Biochemist: This site on the bacterial 2-iminobutanoate/2-iminopropanoate deaminase sets a helix bearing glutamates beside loops rich in proline. How does a nanobody satisfy the polar groups while covering the greasy ones?

The target is: MSRPPAPYSSARRAGELLFVSGQLGYLPDGRLAEGLAAQARQALANLEEVLAAHGLSRDDVVKCQVFLSSIEDWSDFNAVYKEHFNRPYPARSALGVRLHPGVLVEIEAVALCRTP

The starting nanobody is: QVQLVESGGGLVQAGGSLRLSCAASGRTSSILSVGWFRQAPGKEREFVAAITRASGRTYYADSVKGRFTISRDNAKNTVYLQMNSLKPEDTAVYYCAAKTTWGGPWREGPDDVYWGQGTQVTVSS

Folding the sequences together gives this model.
């Protein structure tokens, strides 16, 4: 039942920065959340979990890169994103790209580590 | 890597309780969540419950809500499943699983998913 490890880390610390791999809208039970808004909320919750494992939170995020399976979902994504982050918002790019089947959004981030 | 060892299974009468443990070893700091799954003879493995390591968020299958409680002790790298009001339908081999990434499904895709060997739970009527 074991598989080879994925060829990437969930996060890597480099100096004062934490680089967080792309997060998807999967629930811990393995189900993909249904619809763009639910997937976005779950992806951001998963990002928060990785940050918390490193003693950080959403307020430490300085950069996001957002991948959308359809760029037309940008406004719906923004609604969720704005509710998640506090001012000042992270620097951000948002792109339309092909993602794994069923995946509507992927979010990667860079955070500033609080105390070295 | 991550290794998982389940314990606490056994035979119990309907209405009784059991507590399962899933002890993790190896690169445990890479674990983001731990889940419990079960497989009855002739059936597909099904999700039971999961807990995230850092924030402690919990998820339950509808069939066990209100009866089962998942919890964690991060200092011991152990996740527990308290199973109350057990029914014969809960009879299965129970497996714990750990995810170290959030991509892909538990059984497929690019995620690292580590499985324990399983522990038998038998609920007699």
């Amino acid at each position: 039942m074991s598989r080879p490890p994925a060829p990437y880390s969930s996060a890597r610390r480099a100096g004062e920065l934490l680089f967080v791999s792309g997060q998807l809208g999967y629930l811990p039970d393995g189900r993909l959340a249904e619809g763009l808004a639910a997937q976005a909320r779950q992806a951001l919750a998963n990002l928060e979990e990785v940050l918390a494992a490193h003693g950080l939170s959403r307020d430490d995020v300085v950069k996001c890169q957002v991948f959308l399976s359809s760029i037309e979902d940008w406004s719906d994504f923004n609604a969720v994103y704005k509710e998640h982050f506090n001012r000042p918002y992270p620097a951000r790019s948002a792109l339309g790209v092909r993602l794994h089947p069923g995946v509507l959004v992927e979010i990667e981030a860079v955070a500033l580590c609080r105390t070295p | 890597q991550v290794q998982l060892v389940e314990s606490g299974g056994g035979l119990v009468q309907a209405g009784g309780s059991l507590r399962l443990s899933c002890a993790a070893s190896g690169r445990t700091s890479s674990i983001l969540s731990v889940g419990w799954f079960r497989q009855a003879p002739g059936k597909e493995r099904e999700f039971v419950a999961a807990i995230t390591r850092a924030s402690g968020r919990t998820y339950y299958a509808d069939s066990v809500k209100g009866r089962f409680t998942i919890s964690r002790d991060n200092a011991k790298n152990t996740v527990y499943l308290q199973m109350n009001s057990l029914k014969p339908e809960d009879t299965a081999v129970y497996y714990c699983a750990a995810k170290t990434t959030w991509g892909g499904p538990w059984r497929e895709g690019p995620d690292d998913v580590y499985w324990g060997q399983g522990t038998q739970v038998t609920v007699s009527s």

Structural biologist: Every structure and binding verdict here comes from computation, not measurement. Numbering is sequential along each chain, not by an antibody scheme, and all edits are to the binder.

Biochemist: What does A50L in CDR2 do?

Structural biologist: It is a predicted loss. Ala50 rests against target Pro28, whereas the leucine mutant cannot be placed reliably. Space there may be tight.

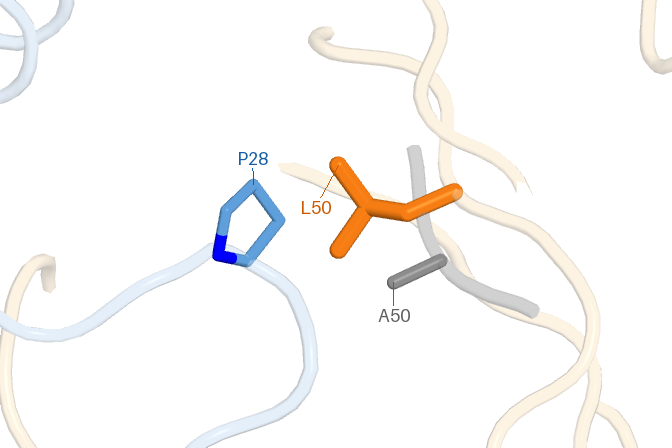
A50L beside target Pro28, with the old side chain gray, the new one orange and target residues blue. Dashes in these pictures mark polar contacts in a single prediction; a bond that most other predictions lack is treated as absent in the text.

Biochemist: And W102L with G103Q, in CDR3?

Structural biologist: This mutant is predicted to bind better and becomes the parent for further edits. Leu102 keeps tryptophan's contacts with target Asn46 and Glu49, but not Gln23. Where Gly103 grazes target Leu24, Gln103 meets Tyr8 and hydrogen-bonds to the Gly22 backbone. The pose shifts: binder Thr100 gains a backbone hydrogen bond to target Ser10, while binder Thr101 and Asp112 leave target Tyr8 and Pro5. Neither edit can take sole credit.

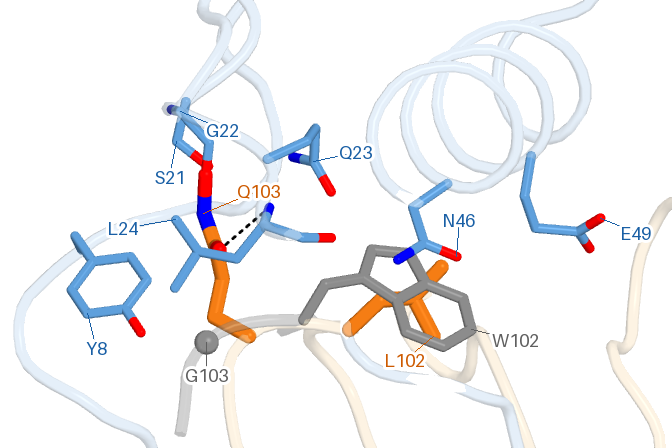
W102L and G103Q among target Tyr8, Gly22, Asn46 and Glu49.

Biochemist: What about W106Y with Y114N, also in CDR3?

Structural biologist: Predicted binding is similar, so the parent stays. Trp106 hydrogen-bonds to the target's Pro28 backbone and covers Asp29; tyrosine simply lies against Pro28. Asn114 loses a faint touch on target Pro5. New contacts, including binder Tyr59 with target Gln42, may compensate.

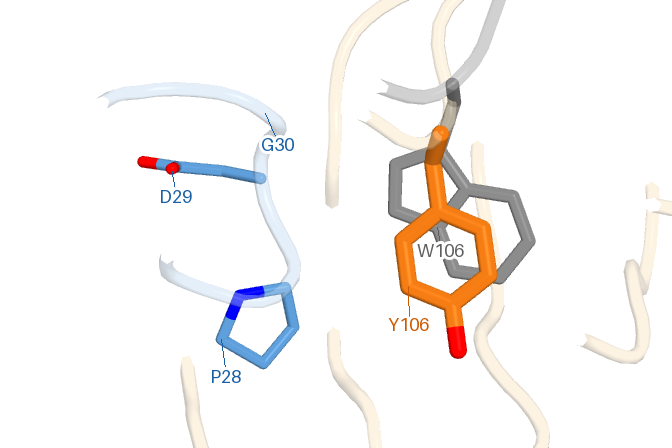
W106Y near target Pro28, Asp29 and Gly30.

Biochemist: How does S55T in CDR2 fare?

Structural biologist: It is a predicted gain and is carried forward. Threonine keeps serine's backbone and side-chain hydrogen bonds to target Glu49 and adds packing against it. The extra methyl probably supplies contact without sacrificing the hydroxyl.

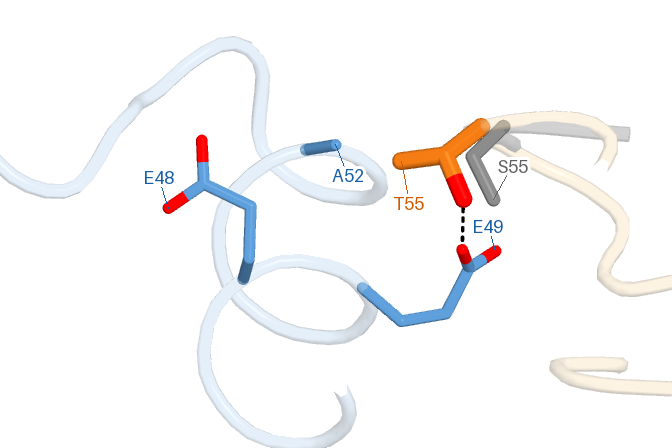
S55T with target Glu48, Glu49 and Ala52.

Biochemist: And Q103S?

Structural biologist: Expected affinity hardly moves, and glutamine stays. Serine retains the bond to the target's Gly22 backbone, trading Tyr8 packing and a Ser21 hydrogen bond for contact with Leu24, apparently an even exchange.

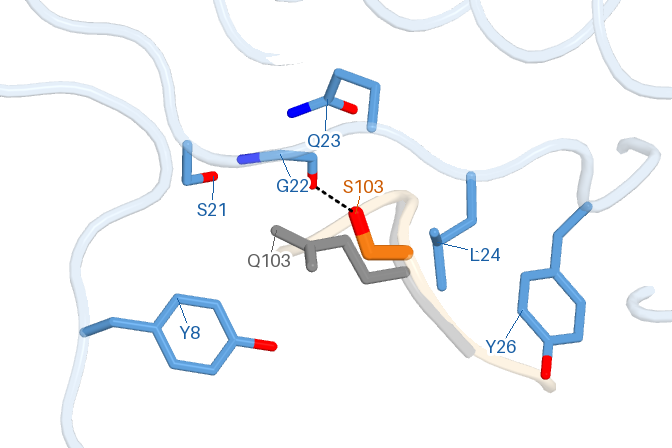
Q103S among target Tyr8, Ser21, Gly22 and Leu24.

Biochemist: What of L32S in CDR1 with R53Y in CDR2?

Structural biologist: The pair is expected to reduce affinity and is dropped. Tyr53 preserves the backbone bond to target Glu49, but Ser32 loses leucine's contact with target Val50, and binder Thr100 releases target Ser10. Lost hydrophobic contact is a plausible cause, though the edits are not separated.

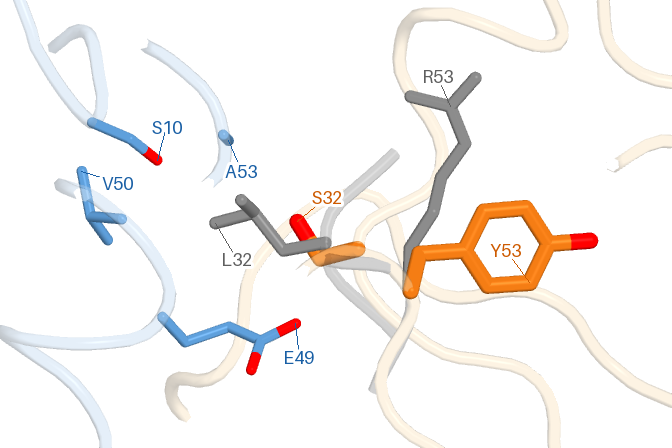
L32S and R53Y with target Ser10, Glu49 and Val50.

Biochemist: What does G104F do in CDR3?

Structural biologist: It leaves predicted binding level, so glycine remains. Gly104 only brushes target Tyr26, while phenylalanine reaches Leu24, Tyr26 and His100, and other contacts rearrange. The contacts do not explain why this added packing brings no benefit.

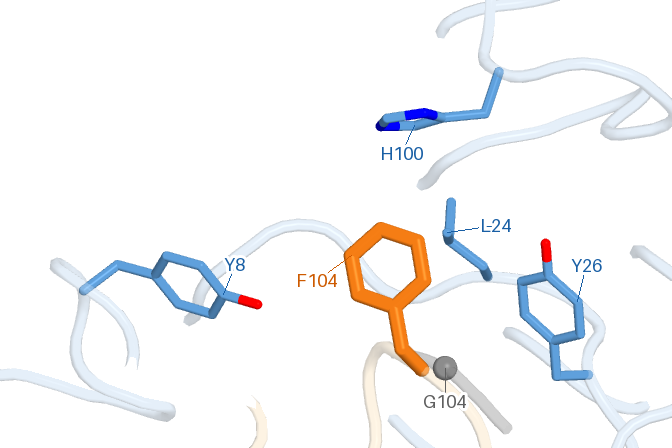
G104F beside target Leu24, Tyr26 and His100.

Biochemist: And P110W, further along CDR3?

Structural biologist: No real change is predicted, and the parent stands. Both residues merely skim target Arg3, so the large ring finds little to cover, although binder Gln103 gains a hydrogen bond to target Tyr8.

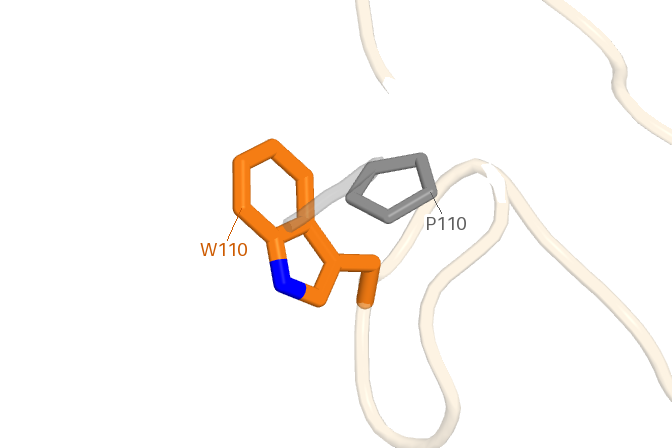
P110W, with the old binder laid onto the new pose and no target residue near enough to draw.

Biochemist: How about L102P?

Structural biologist: That mutant is predicted to bind worse, so leucine stays. Proline contacts target Ser10 and Val50 instead of Asn46 and Glu49, and binder Leu32 loses its own hold on Val50. The rigid ring may seat the loop less well against the helix.

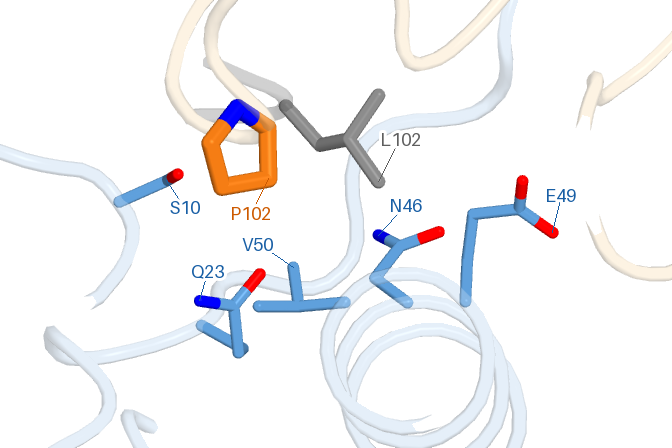
L102P among target Ser10, Asn46, Glu49 and Val50.

Biochemist: And L32D?

Structural biologist: It brings a large predicted loss and is discarded. Aspartate gives up target Val50 for glancing contact with Ser10 and Glu49, and binder Thr100 loses its bond to Ser10. A carboxylate probably suits neither the nonpolar valine nor the nearby glutamate.

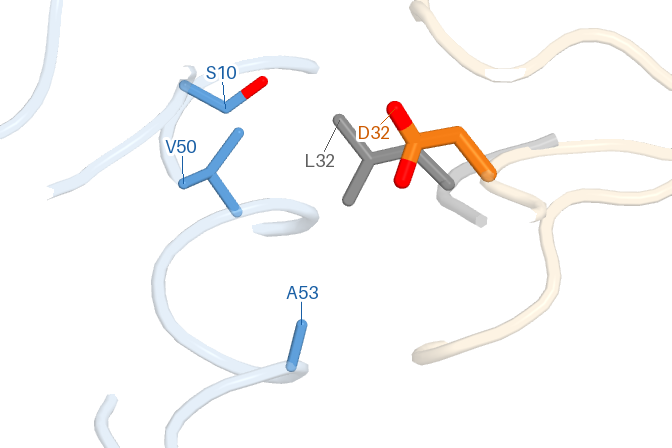
L32D near target Ser10, Val50 and Ala53.

Biochemist: What about P110D?

Structural biologist: It is expected to enhance affinity and joins the parent. Like proline, aspartate scarcely reaches target Arg3, though binder Thr101 regains target Tyr8. Attraction to the arginine or a more relaxed loop could contribute, but the direct contacts do not settle it.

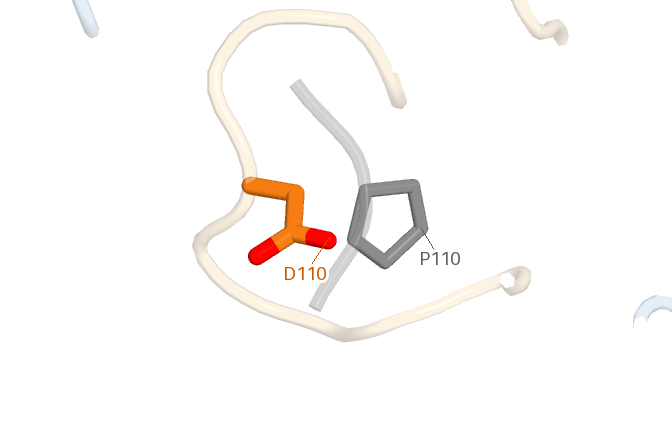
P110D, with no target residue close enough to show.

Biochemist: How does A50F with Q103K fare?

Structural biologist: It is predicted to bind far worse, and neither edit is kept. Phe50 still meets target Pro28. Lys103 keeps target Tyr8 and Gly22 and adds Leu24, but loses the Tyr8 hydrogen bond, while binder Pro105 leaves target Tyr26. Crowding at 50 or a partly buried charge at 103 could be responsible.

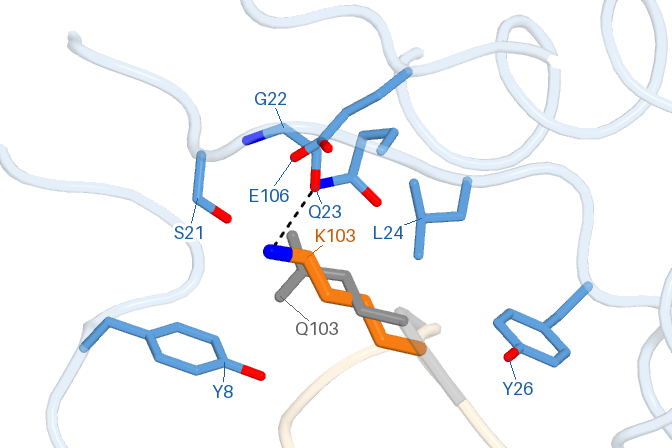
Q103K among target Tyr8, Gly22, Leu24 and Tyr26.

Biochemist: And T52Y in CDR2 with Q103Y?

Structural biologist: Together they give a predicted gain and form the new parent. Tyr52 surrenders threonine's hydrogen bond to target Glu49 but still lies against it, reaches Pro28, and hydrogen-bonds to Gln42 and Asn46. Tyr103 exchanges target Tyr8 and Gly22 for Leu24 and Tyr26, nonpolar surfaces that should suit a ring. Binder Thr55 adds target Glu48, while binder Pro105 leaves Tyr26. Either tyrosine, or both, may matter.

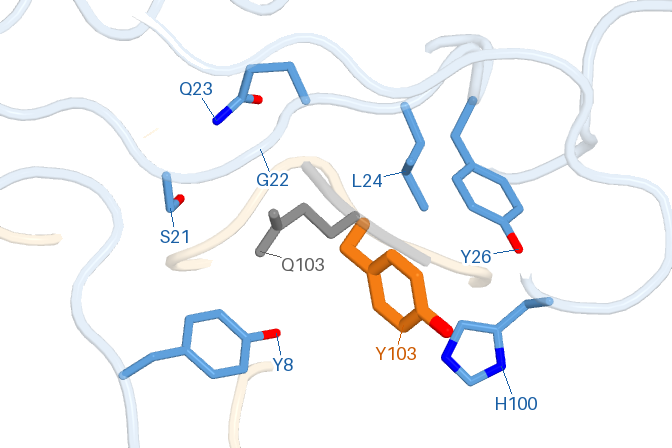
Q103Y with target Tyr8, Gly22, Leu24 and Tyr26.

Biochemist: What does Y103F do?

Structural biologist: Predicted affinity is about the same, and tyrosine stays. Phenylalanine keeps target Leu24 and Tyr26 and adds His100, suggesting that the hydroxyl is dispensable.

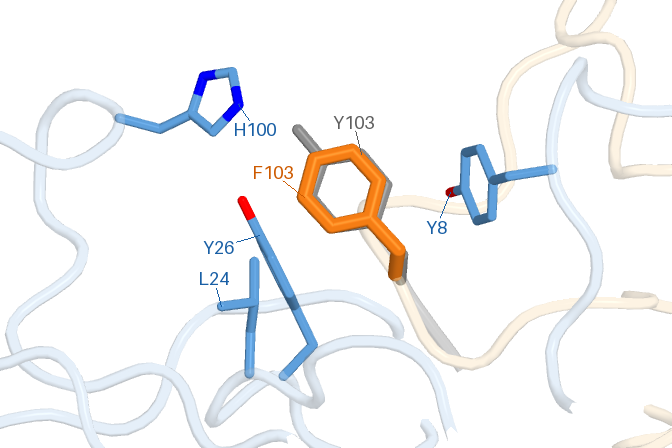
Y103F beside target Leu24, Tyr26 and His100.

Biochemist: And D111N in CDR3?

Structural biologist: It is predicted to be neutral and is not adopted. Both side chains lie along target Pro5 and Ala6. Asparagine adds hydrogen bonds to the Pro4 and Pro5 backbone, which may only replace bonds to water.

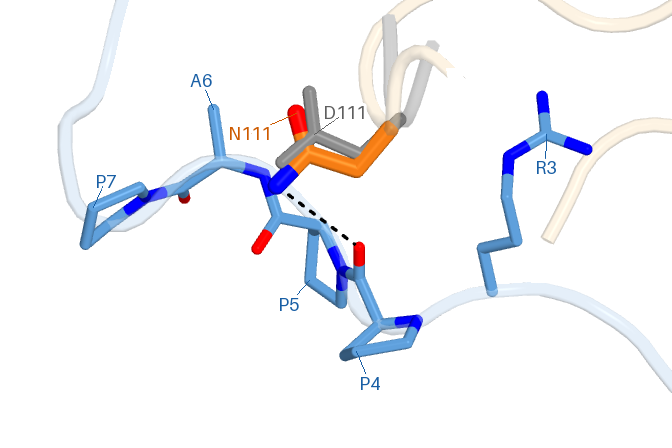
D111N along target Pro4, Pro5 and Ala6.

Biochemist: How about Y59F in CDR2?

Structural biologist: Modelled binding holds steady, so the parent is unchanged. The ring still covers target Pro28 and Asp29, and the lost hydrogen bond to target Arg31 seems to count for little.

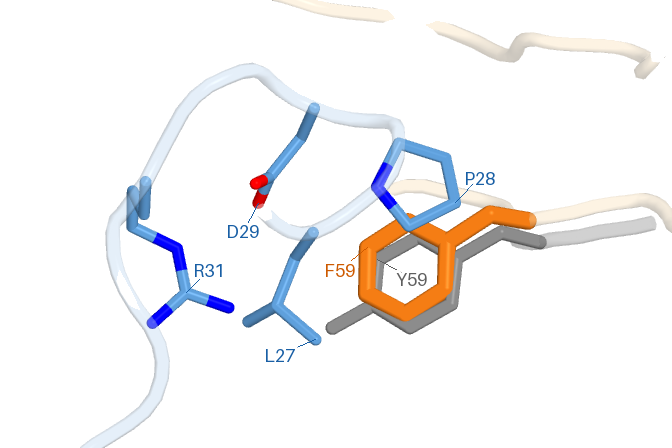
Y59F with target Pro28, Asp29 and Arg31.

Biochemist: What of L32V with L102H?

Structural biologist: This pair is expected to reduce affinity sharply and is set aside. Val32 no longer reaches target Val50, which His102 now touches alongside Asn46 and Glu49. Binder Ala50 loses target Pro28, and binder Thr100 loses target Ser10. Valine may be too short or histidine too polar; their effects are not separated.

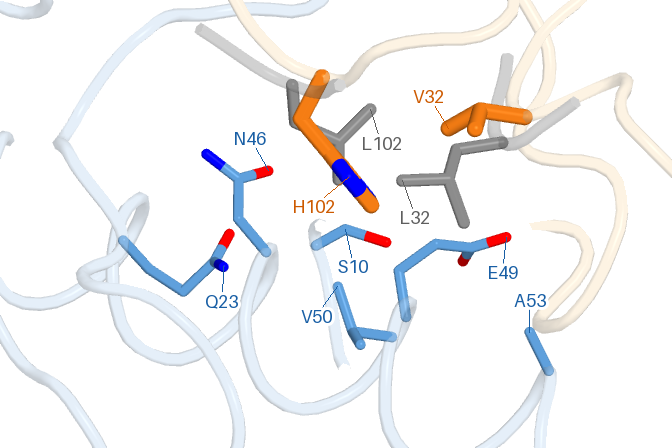
L32V and L102H among target Ser10, Asn46, Glu49 and Val50.

Biochemist: And L102N with Y103F?

Structural biologist: The predicted loss is large, and the parent stays. Asn102 hydrogen-bonds to target Gln23 and the Asn46 backbone but leaves Glu49, while Phe103 moves from target Tyr26 toward Tyr8 and Gly22. Binder Ala50, Tyr52 and Arg53 lose their respective links to target Pro28, Gln42 and Glu49, and new salt bridges to target Glu49 and Arg3 do not compensate. Since Y103F alone is neutral, asparagine is the likelier cause.

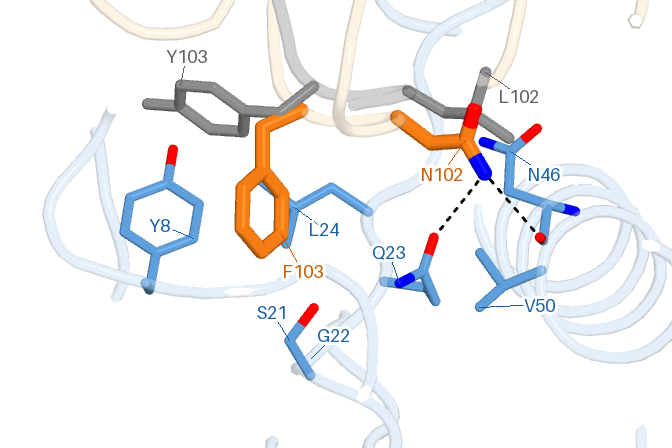
L102N and Y103F among target Tyr8, Gln23, Leu24 and Asn46.

Biochemist: Which design ranks highest overall?

Structural biologist: The parent carrying T52Y, S55T, W102L, G103Y and P110D. It is predicted to bind far better than the start, with a confidently modelled interface.

Its sequence is: QVQLVESGGGLVQAGGSLRLSCAASGRTSSILSVGWFRQAPGKEREFVAAIYRATGRTYYADSVKGRFTISRDNAKNTVYLQMNSLKPEDTAVYYCAAKTTLYGPWREGDDDVYWGQGTQVTVSS

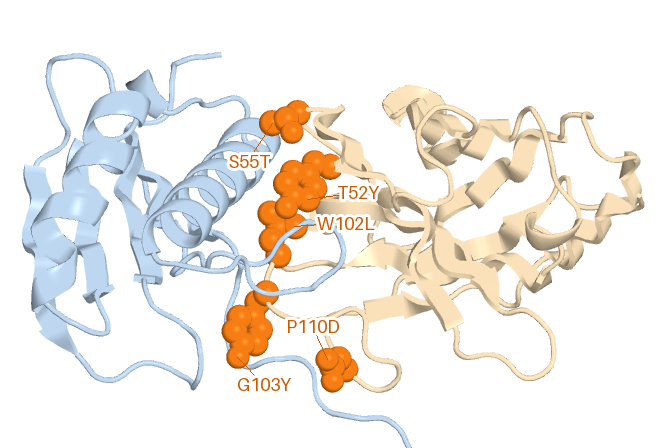
The whole final complex, with the target pale blue, the binder pale orange and side chains that differ from the start as orange spheres.

Biochemist: So what does this target want from a binder?

Structural biologist: Along the target helix, the predictions favor leucine at binder position 32 against Val50, leucine at 102 against Asn46 and Glu49, and threonine at 55, which joins the CDR2 backbone in hydrogen-bonding to Glu49. They also favor, as a pair, Tyr52 bridging the helix and target Pro28, and an aromatic ring at 103 over target Leu24 and Tyr26. Alanine is preferred at binder position 50, and aspartate at 110 near target Arg3.

They argue against bulk at 50, polar or acidic residues at 32, and proline or, probably, polar side chains at 102. Extra contacts at 104 or 111 bring no predicted gain, so preserving the fit against the helix appears to matter more than adding contacts.